# Exploring a nanobody interface with YhbY

The target is the ribosome assembly RNA-binding protein YhbY from Eubacteriales: MAINGNQRAYLRAEANSLDSLLHIGKDDVNENIITELDNLLRTRELVKVTVLKTNTTPIKELANDLAEKTAADIVQVIGRKFVLYKFSEELAKKGKTIYNL

The starting binder is a 121-residue nanobody: QVQLQESGGGLEQPGGSLRLSCATSGVPFSRSNMGWYRQAPGKQRELVATFPFPGFTVYADFVEGRFTISRDNAKNTVYLQMNGLRPEDTAVYYCHARTRIPATREILDYWGQGTQVTVSS

In silico complex, binder last:
Amino acid sequence: MAINGNQRAYLRAEANSLDSLLHIGKDDVNENIITELDNLLRTRELVKVTVLKTNTTPIKELANDLAEKTAADIVQVIGRKFVLYKFSEELAKKGKTIYNL
Amino acid sequence: QVQLQESGGGLEQPGGSLRLSCATSGVPFSRSNMGWYRQAPGKQRELVATFPFPGFTVYADFVEGRFTISRDNAKNTVYLQMNGLRPEDTAVYYCHARTRIPATREILDYWGQGTQVTVSS
């Protein structure tokens, strides 16, 4: 589900205070990274990722690739960081969603 | 000061319909994740439907297309249209509002008192 511009702006404001929960280093994105990102999105909904300088892939390409593979929305790409959002049905089933779009 | 008031429950026959309403006051309604949960005797409360933002709804698998959640922002009210009722839908249905306050990161969780839905066997 694609978020609209107002929703994206809200999430950008929320993301300003987030620490990165995932760091991507020198080598390729792999199934372990995708699984970890899926788990973070499922439990946190909004996840900031840092791409270490040892990774030479353009940041926007990495963000698009991971967003596609996790079915997440890109909220922000700034410098060597990007932010993904995905609504968590797991949290919703427990009444514990975090962000209000 | 915050109130979530459910109404529209009652006794119905299998295959029948009910429309539940949840009128809210004191809730930042347009910024809240709204939903319906139910609890049968001896069971845990479970999600029925949630409407976290426009164009995006989530239903529990047991709903099987029979229920529809909707909201009216002008009336600060959320609805659950229940069609094709079955005896296993018998439960207390609770309205739920959940809001994150960005400035404090506080999560505000509000539950109504519930409305009984009974479907005869």
């Amino acid at each position: 589900m694609a978020i609209n511009g107002n929703q994206r702006a809200y999430l950008r404001a929320e993301a300003n205070s987030l620490d990165s929960l995932l760091h991507i280093g020198k080598d390729d994105v792999n199934e372990n990274i995708i699984t970890e990102l899926d788990n973070l999105l499922r439990t946190r909904e909004l996840v900031k990722v840092t791409v270490l300088k040892t990774n030479t892939t353009p940041i926007k390409e990495l963000a698009n690739d991971l967003a596609e593979k996790t079915a997440a929305d890109i909220v922000q790409v700034i410098g060597r960081k990007f932010v993904l959002y995905k609504f968590s049905e797991e949290l919703a089933k427990k009444g514990k969603t975090i962000y209000n779009l | 000061q915050v109130q979530l008031q459910e109404s529209g429950g009652g006794l119905e026959q299998p295959g029948g319909s009910l429309r539940l309403s949840c009128a809210t006051s004191g809730v930042p309604f347009s910024r809240s994740n709204m939903g319906w949960y139910r609890q049968a005797p001896g069971k845990q409360r479970e999600l029925v439907a949630t409407f976290p933002f426009p164009g995006f709804t989530v239903y529990a698998d047991f709903v099987e297309g029979r229920f529809t959640i909707s909201r009216d922002n002008a009336k600060n009210t959320v609805y659950l249209q229940m069609n094709g009722l079955r005896p296993e839908d018998t439960a207390v249905y609770y309205c739920h509002a959940r809001t994150r306050i960005p400035a404090t990161r506080e999560i505000l969780d509000y539950w109504g008192q519930g409305t009984q839905v009974t479907v005869s066997s």

The site combines helical target residues, including Y10, E14 and K93, with loop residues F87 and G95 through L101. Initially, the nanobody's CDR1 loop hydrogen-bonds around target N100, CDR2 rests against F87 and L101, and CDR3 runs along the target loop and reaches E14.

All structures and outcomes here come from computational prediction, with no binding measured in the lab. Numbering is sequential along each chain rather than following an antibody scheme. Replacements are always in the binder, and each candidate is built from and compared with the template, the best design so far.

## P52→L and F56→I

Problem: What happens when two CDR2 rings give way to branched chains, through P52→L and F56→I?

Solution: The pair is expected to reduce affinity sharply. In the template, both residues lie against target F87, and F56 also meets target M1. The candidate cannot be docked reliably, so its contacts are unknown, and neither replacement can be blamed alone.

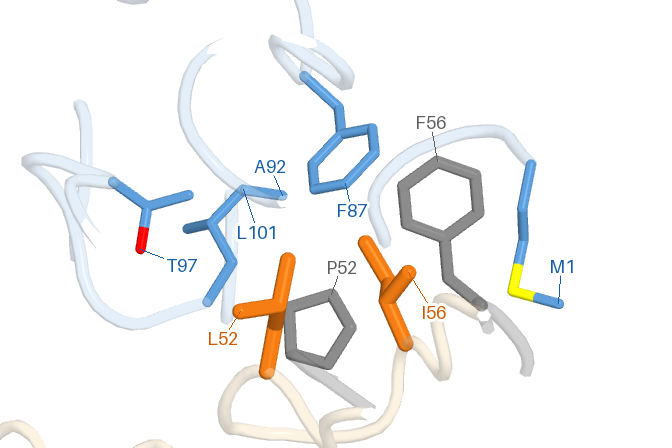
P52→L and F56→I near target M1, F87 and A92, with old side chains gray, new ones orange and target residues blue. Each close-up shows one of several predicted models, with close polar atoms joined by dashes; some don't hold up in repeat predictions, and the text doesn't count them.

## F56→S and I107→T

Problem: How do the small polar replacements F56→S in CDR2 and I107→T in CDR3 fare?

Solution: Computed binding goes down. Binder F56 covers target M1 and F87, while I107 only grazes target I98. Shedding hydrophobic surface is a plausible cause, but there is no dependable model of the complex to confirm it.

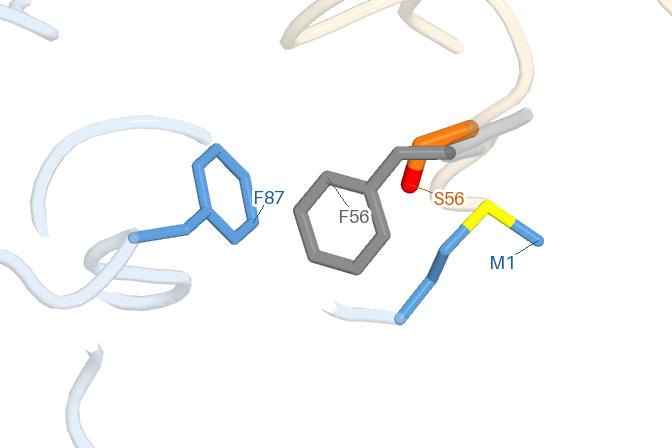
F56→S beside target M1 and F87.

## F56→R

Problem: What does a long, positively charged side chain do here, as F56→R?

Solution: The modelled interaction gets stronger, and this candidate becomes the template. Binder R56 gives up target M1 but stays against F87, and binder I107 settles onto target I98. Arginine's flat guanidinium group can lie on an aromatic ring, which may explain why it suits F87.

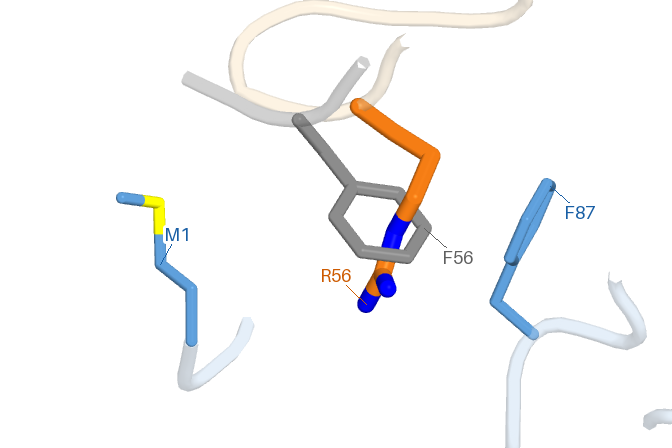
F56→R with target M1 and F87.

## P54→F

Problem: Binder P54 in CDR2 just brushes target Q7, so what follows from P54→F?

Solution: It is disfavored by the calculation. The new ring reaches target Q7, Y10 and L101, but its neighbors rearrange. Binder P52 moves from target F87 to L101, F53 moves from L101 to N100, and N33 loses its hydrogen bond to target N100. Those disruptions appear to outweigh the added packing.

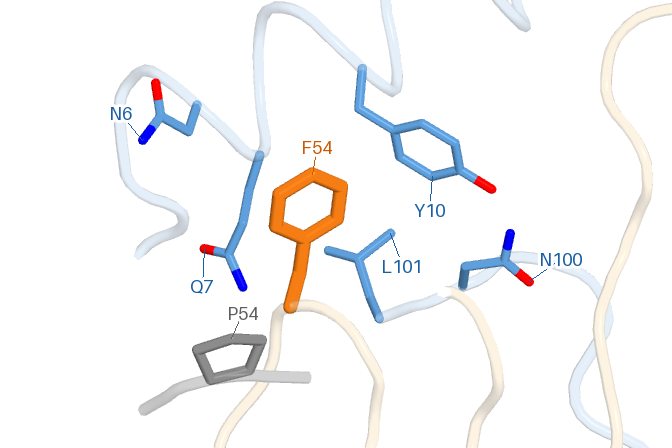
P54→F near target Q7, Y10 and L101, with the old binder laid onto the new pose.

## N33→Q and R56→F

Problem: What comes of lengthening a CDR1 amide with N33→Q while restoring the CDR2 ring with R56→F?

Solution: The combination is predicted to be damaging. Binder N33 hydrogen-bonds to target T97 and N100, and R56 lies on target F87, but the candidate's placement is too uncertain to trace either contact. Undoing the earlier gain at 56 could account for the decline, leaving glutamine's effect unknown.

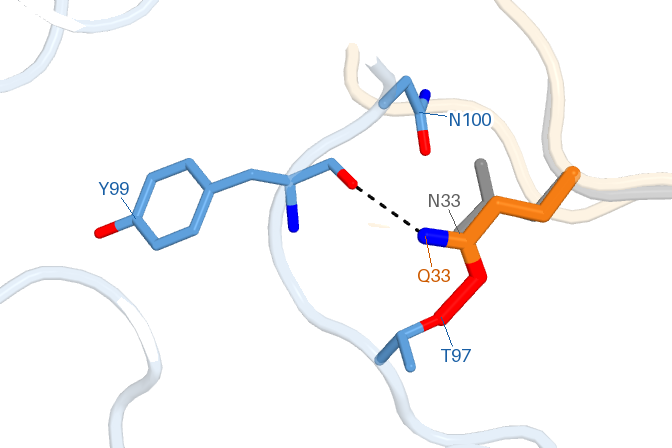
N33→Q among target T97, Y99 and N100.

## P52→F

Problem: How does an aromatic ring, P52→F, compare with proline next to target F87?

Solution: The modelled interaction gets weaker. Proline's compact ring rests on F87, whereas phenylalanine yields no convincing binding arrangement. Contacts cannot explain the result, though a hydrophobic ring alone seems insufficient in this template.

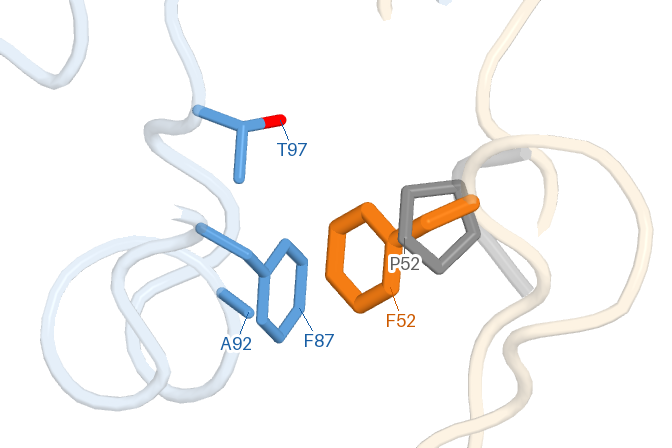
P52→F near target F87, A92 and T97.

## F53→V and P54→F

Problem: What if the CDR2 phenylalanine moves along one position, through F53→V and P54→F?

Solution: Computed binding drops steeply. The template's F53 touches target F87 and L101, and P54 skims Q7. P54→F was already unfavorable alone, and removing the neighboring ring may compound that here, but the complex is too poorly defined to tell.

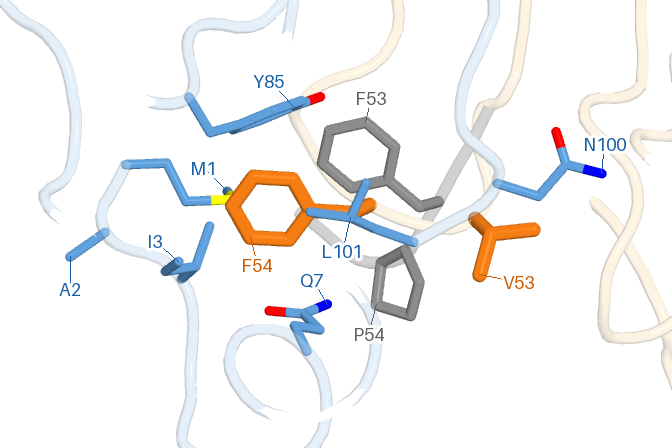
F53→V and P54→F near target Q7, N100 and L101.

## P52→Y and P102→I

Problem: What is the effect of exchanging two prolines, with P52→Y in CDR2 and P102→I in CDR3?

Solution: The pair is expected to enhance affinity, and both enter the template. Binder Y52 keeps target F87, adds packing with A92 and T97, and hydrogen-bonds to the A92 backbone. I102 grazes target N6, where proline had no lasting contact.

The binder shifts, bringing its R100 to target N6 and Y10 while losing hydrogen bonds to target T97 and the G95 backbone. Tyrosine's hydroxyl may supply what phenylalanine lacked, though this candidate cannot separate the two replacements.

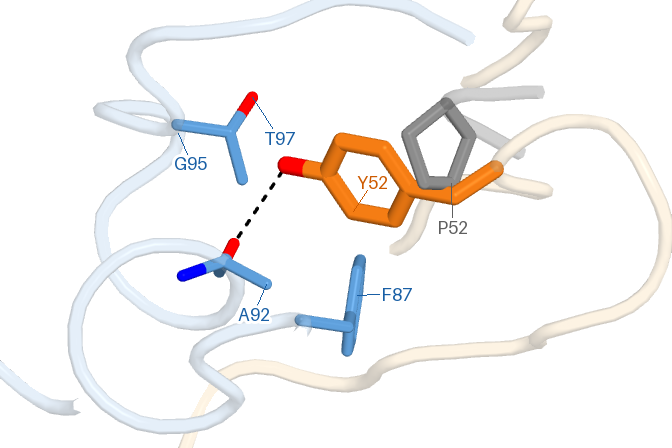
P52→Y with target F87, A92, G95 and T97.

## F53→R and P54→F

Problem: With binder Y52 and I102 in place, how does CDR2 respond to F53→R and P54→F?

Solution: The calculation favors this candidate, making it the template. Binder R53 contacts target N100, where F53 touched L101. F54 spreads across target N6, Q7, Y10, N100 and L101, a patch that proline hardly reached.

As the binder repositions, Y52 trades target A92 for L101. The F54 ring probably fills useful space, but both its neighbors differ from its solo test, so the credit is shared.

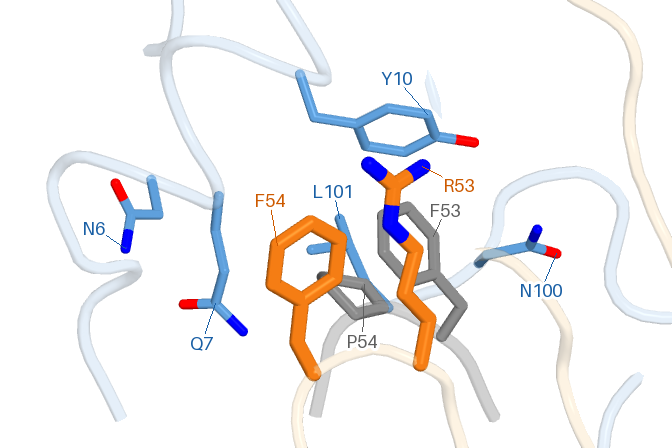
F53→R and P54→F near target Y10, N100 and L101, with the old binder superimposed on the new pose.

## I102→P

Problem: What happens when CDR3 regains its proline through I102→P?

Solution: The reversal is expected to reduce affinity. In the current template, binder I102 nestles against target Y10, A13 and E14, while proline only brushes E14. This isolates a contribution from isoleucine, probably because it reaches farther across the helix surface.

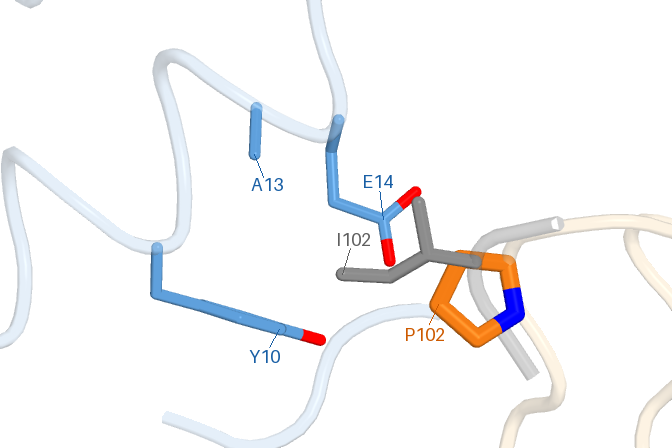
I102→P facing target Y10, A13 and E14.

## R100→S and I102→L

Problem: How do R100→S and I102→L affect the part of CDR3 facing the target helix?

Solution: They are predicted to be severely damaging. Binder R100 forms a salt bridge with target E14 and lies along I98 and Y99, while I102 covers the helix. Serine cannot supply that salt bridge, but with no trustworthy arrangement to inspect, its effect cannot be separated from leucine's.

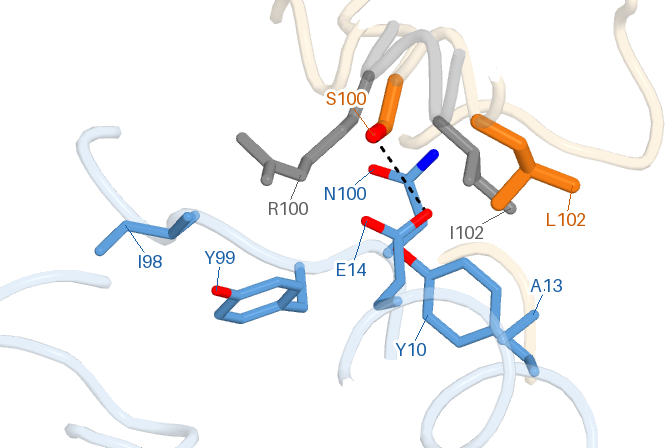
R100→S and I102→L near target Y10, A13, E14 and Y99.

## R53→L and R100→N

Problem: What results from neutralizing two binder arginines, with R53→L and R100→N?

Solution: The modelled interaction becomes much weaker. Binder L53 has no persistent contact, whereas R53 touched target N100. At binder position 100, asparagine meets target N100 but loses E14, I98 and Y99. A new salt bridge between framework D61 and target K93 apparently cannot compensate.

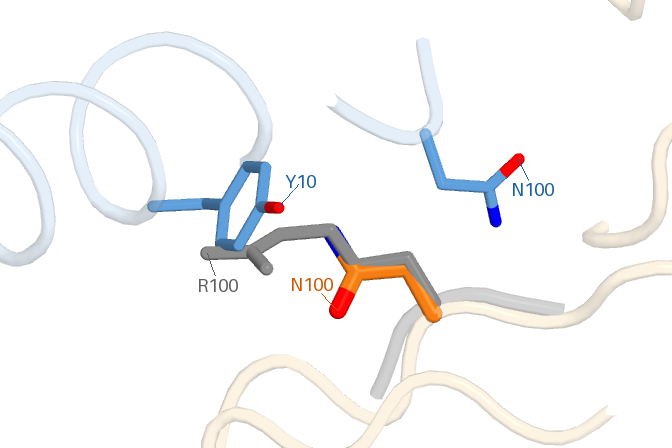
R100→N near target Y10 and N100, with the old binder overlaid on the new pose.

## R56→K

Problem: How does R56→K, which keeps the positive charge in CDR2, compare with the template?

Solution: Computed binding falls. Lysine still contacts target F87 but lacks the hydrogen bond that arginine now makes to the target L101 backbone. Binder I102 also loses target A13. Arginine's shape and hydrogen-bonding reach seem to matter beyond its charge.

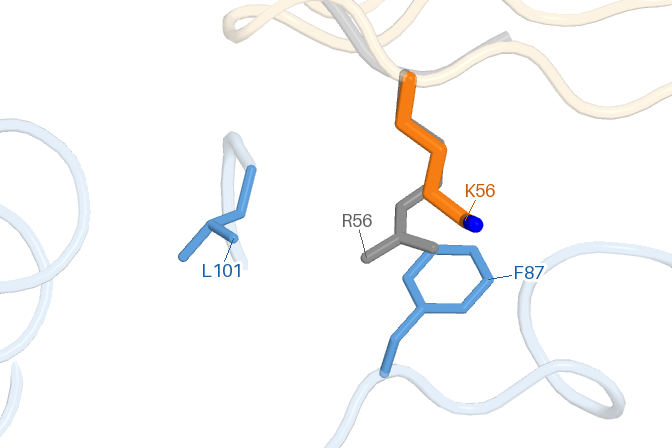
R56→K beside target F87 and L101.

## R53→V

Problem: What does a short, branched side chain do next to target N100, as R53→V?

Solution: It is predicted to be highly advantageous, and valine joins the template. Binder V53 keeps the packing against target N100 and adds a backbone-to-backbone hydrogen bond with it. Binder Y52 also reaches N100, and N33 bonds to the target Y99 backbone, although R31 and N33 lose their N100 contacts.

Valine favors extended backbones, which may help align the chains. The same V53 and F54 pair fared badly before Y52 and I102 arrived, so its value evidently depends on context.

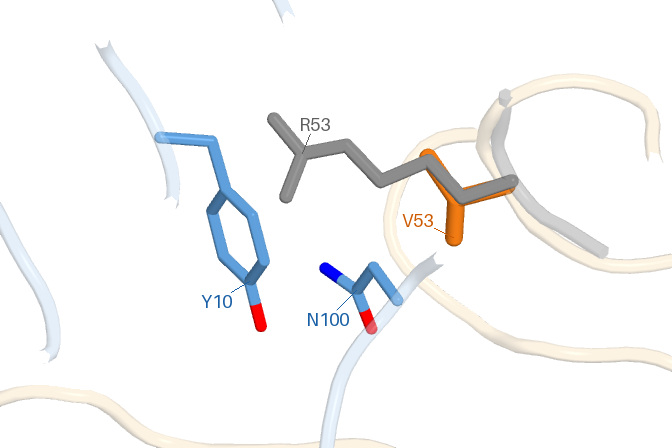
R53→V with target Y10 and N100.

## R100→E

Problem: What follows when R100→E reverses a charge in CDR3?

Solution: The calculation strongly disfavors it. Binder E100 hydrogen-bonds to target Y10, but the salt bridge with target E14 gives way to neighboring negative charges, which probably repel. Binder V53 also loses its backbone bond to target N100.

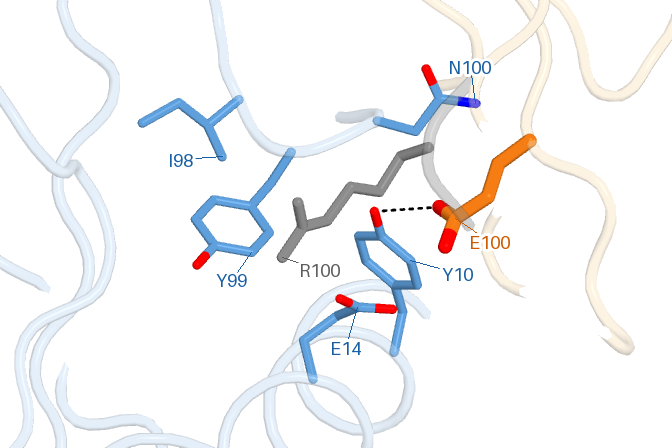
R100→E near target Y10, E14 and N100.

## R56→G and R100→T

Problem: How does the interface respond to shortening two binder side chains, through R56→G and R100→T?

Solution: Computed binding goes down sharply. Glycine loses target F87 and L101. Threonine touches target Y10 and bonds to the target N100 backbone, but gives up E14. The binder shifts, and Y52 loses its hydrogen bond to target T97. Either missing arginine could contribute.

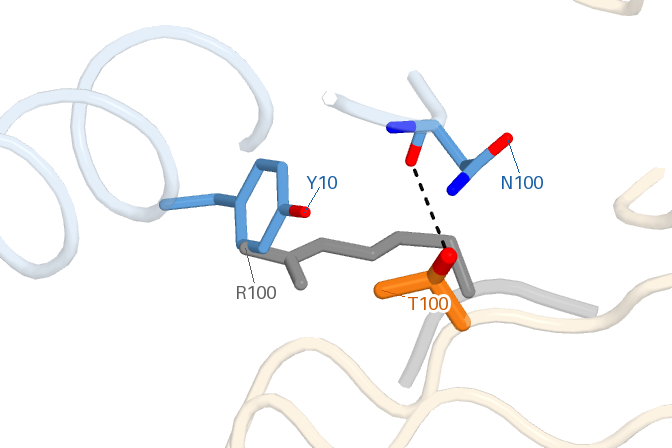
R100→T near target Y10 and N100, with the old binder placed over the new pose.

## F54→W

Problem: What does a larger CDR2 ring bring, with F54→W?

Solution: It is expected to reduce affinity greatly. Tryptophan retains target N6, Q7 and L101 and bonds to the N100 backbone, but loses packing with Y10 and N100. The backbone-to-backbone bonds from binder positions 53 and 54 to target N100 disappear, suggesting that the extra bulk pushes the chains out of alignment.

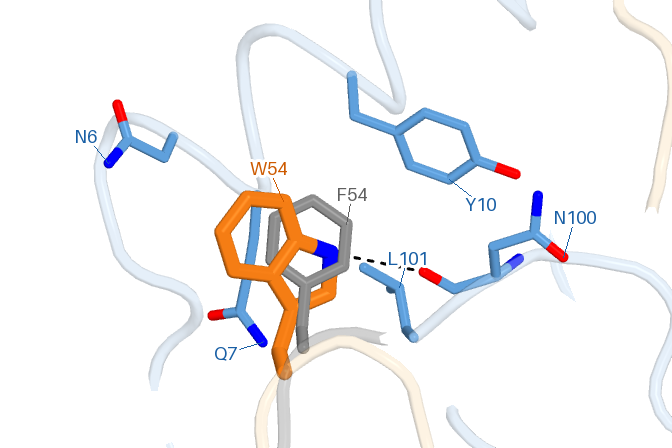
F54→W among target N6, Q7, Y10, N100 and L101.

## R100→K

Problem: How does lysine compare with arginine opposite target E14, in R100→K?

Solution: The modelled interaction gets far weaker. Binder K100 keeps the salt bridge, and R105 forms one with E14 too. However, position 100 no longer packs against E14, binder I102 loses target A13 and E14, and N33 loses its bond to target Y99. Charge pairing alone seems unable to hold CDR3 snugly against the helix.

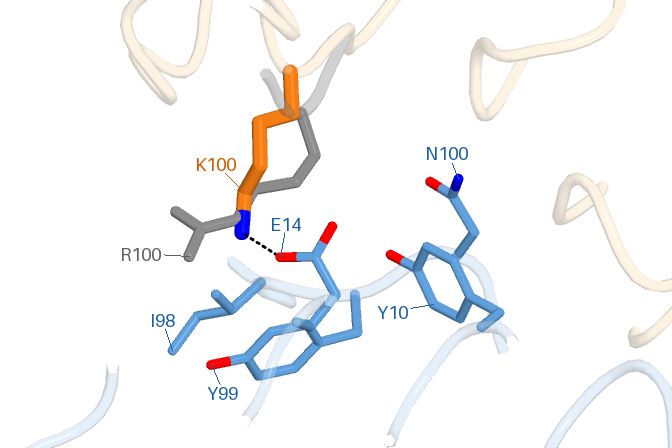
R100→K near target Y10, E14 and Y99.

## V53→F and R56→K

Problem: What is the combined effect of V53→F and R56→K in CDR2?

Solution: The pair is predicted to be very damaging. It alters the binder residues that hydrogen-bond to the backbones of target N100 and L101, and no reliable complex emerges. Lysine was already unfavorable in an earlier template, so phenylalanine's share is uncertain.

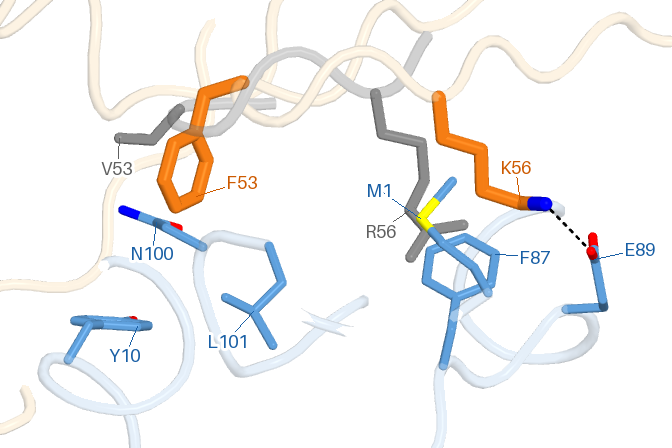
V53→F and R56→K near target F87, N100 and L101.

## The resulting design

The best design overall is the R53→V candidate: QVQLQESGGGLEQPGGSLRLSCATSGVPFSRSNMGWYRQAPGKQRELVATFYVFGRTVYADFVEGRFTISRDNAKNTVYLQMNGLRPEDTAVYYCHARTRIIATREILDYWGQGTQVTVSS

Relative to the start, it carries P52→Y, F53→V, P54→F, F56→R and P102→I. Its computed binding is far stronger, and its interface is predicted with confidence.

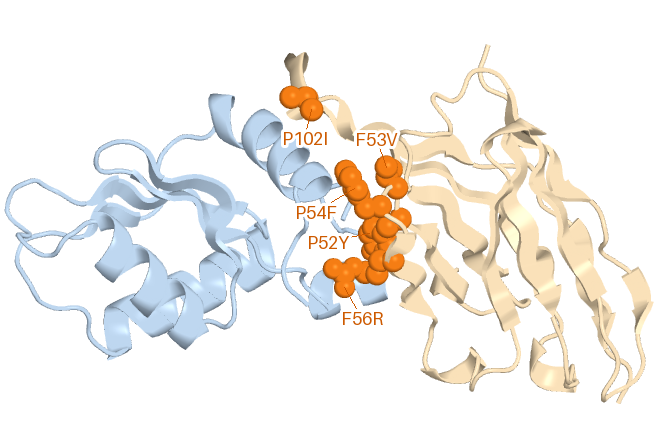
The final complex, with the target pale blue, the binder pale orange and side chains that differ from the start as orange spheres.

## What this target wants from a binder

The predictions favor a CDR2 fitted closely around target F87, N100 and L101. Tyrosine at binder position 52 packs against these residues and hydrogen-bonds to target T97. Compact valine at 53 and phenylalanine at 54 pair their backbones with target N100, while the F54 ring covers N6, Q7 and Y10. Arginine at 56 combines F87 packing with a bond to the L101 backbone.

On the helix, the calculations prefer arginine at binder position 100 for both charge and packing with target E14, beside hydrophobic isoleucine at 102 for Y10, A13 and E14. Supporting contacts include binder N33 and R98 with the target loop's backbone, and framework L47 and D61 with target K93.

The predictions argue against lysine in place of arginine at 56 or 100, negative charge facing E14, tryptophan at 54 and a return to proline at 102. They also favor judging CDR2 residues together, since F54 is disfavored in the early, proline-rich loop yet makes extensive contacts once its surroundings change.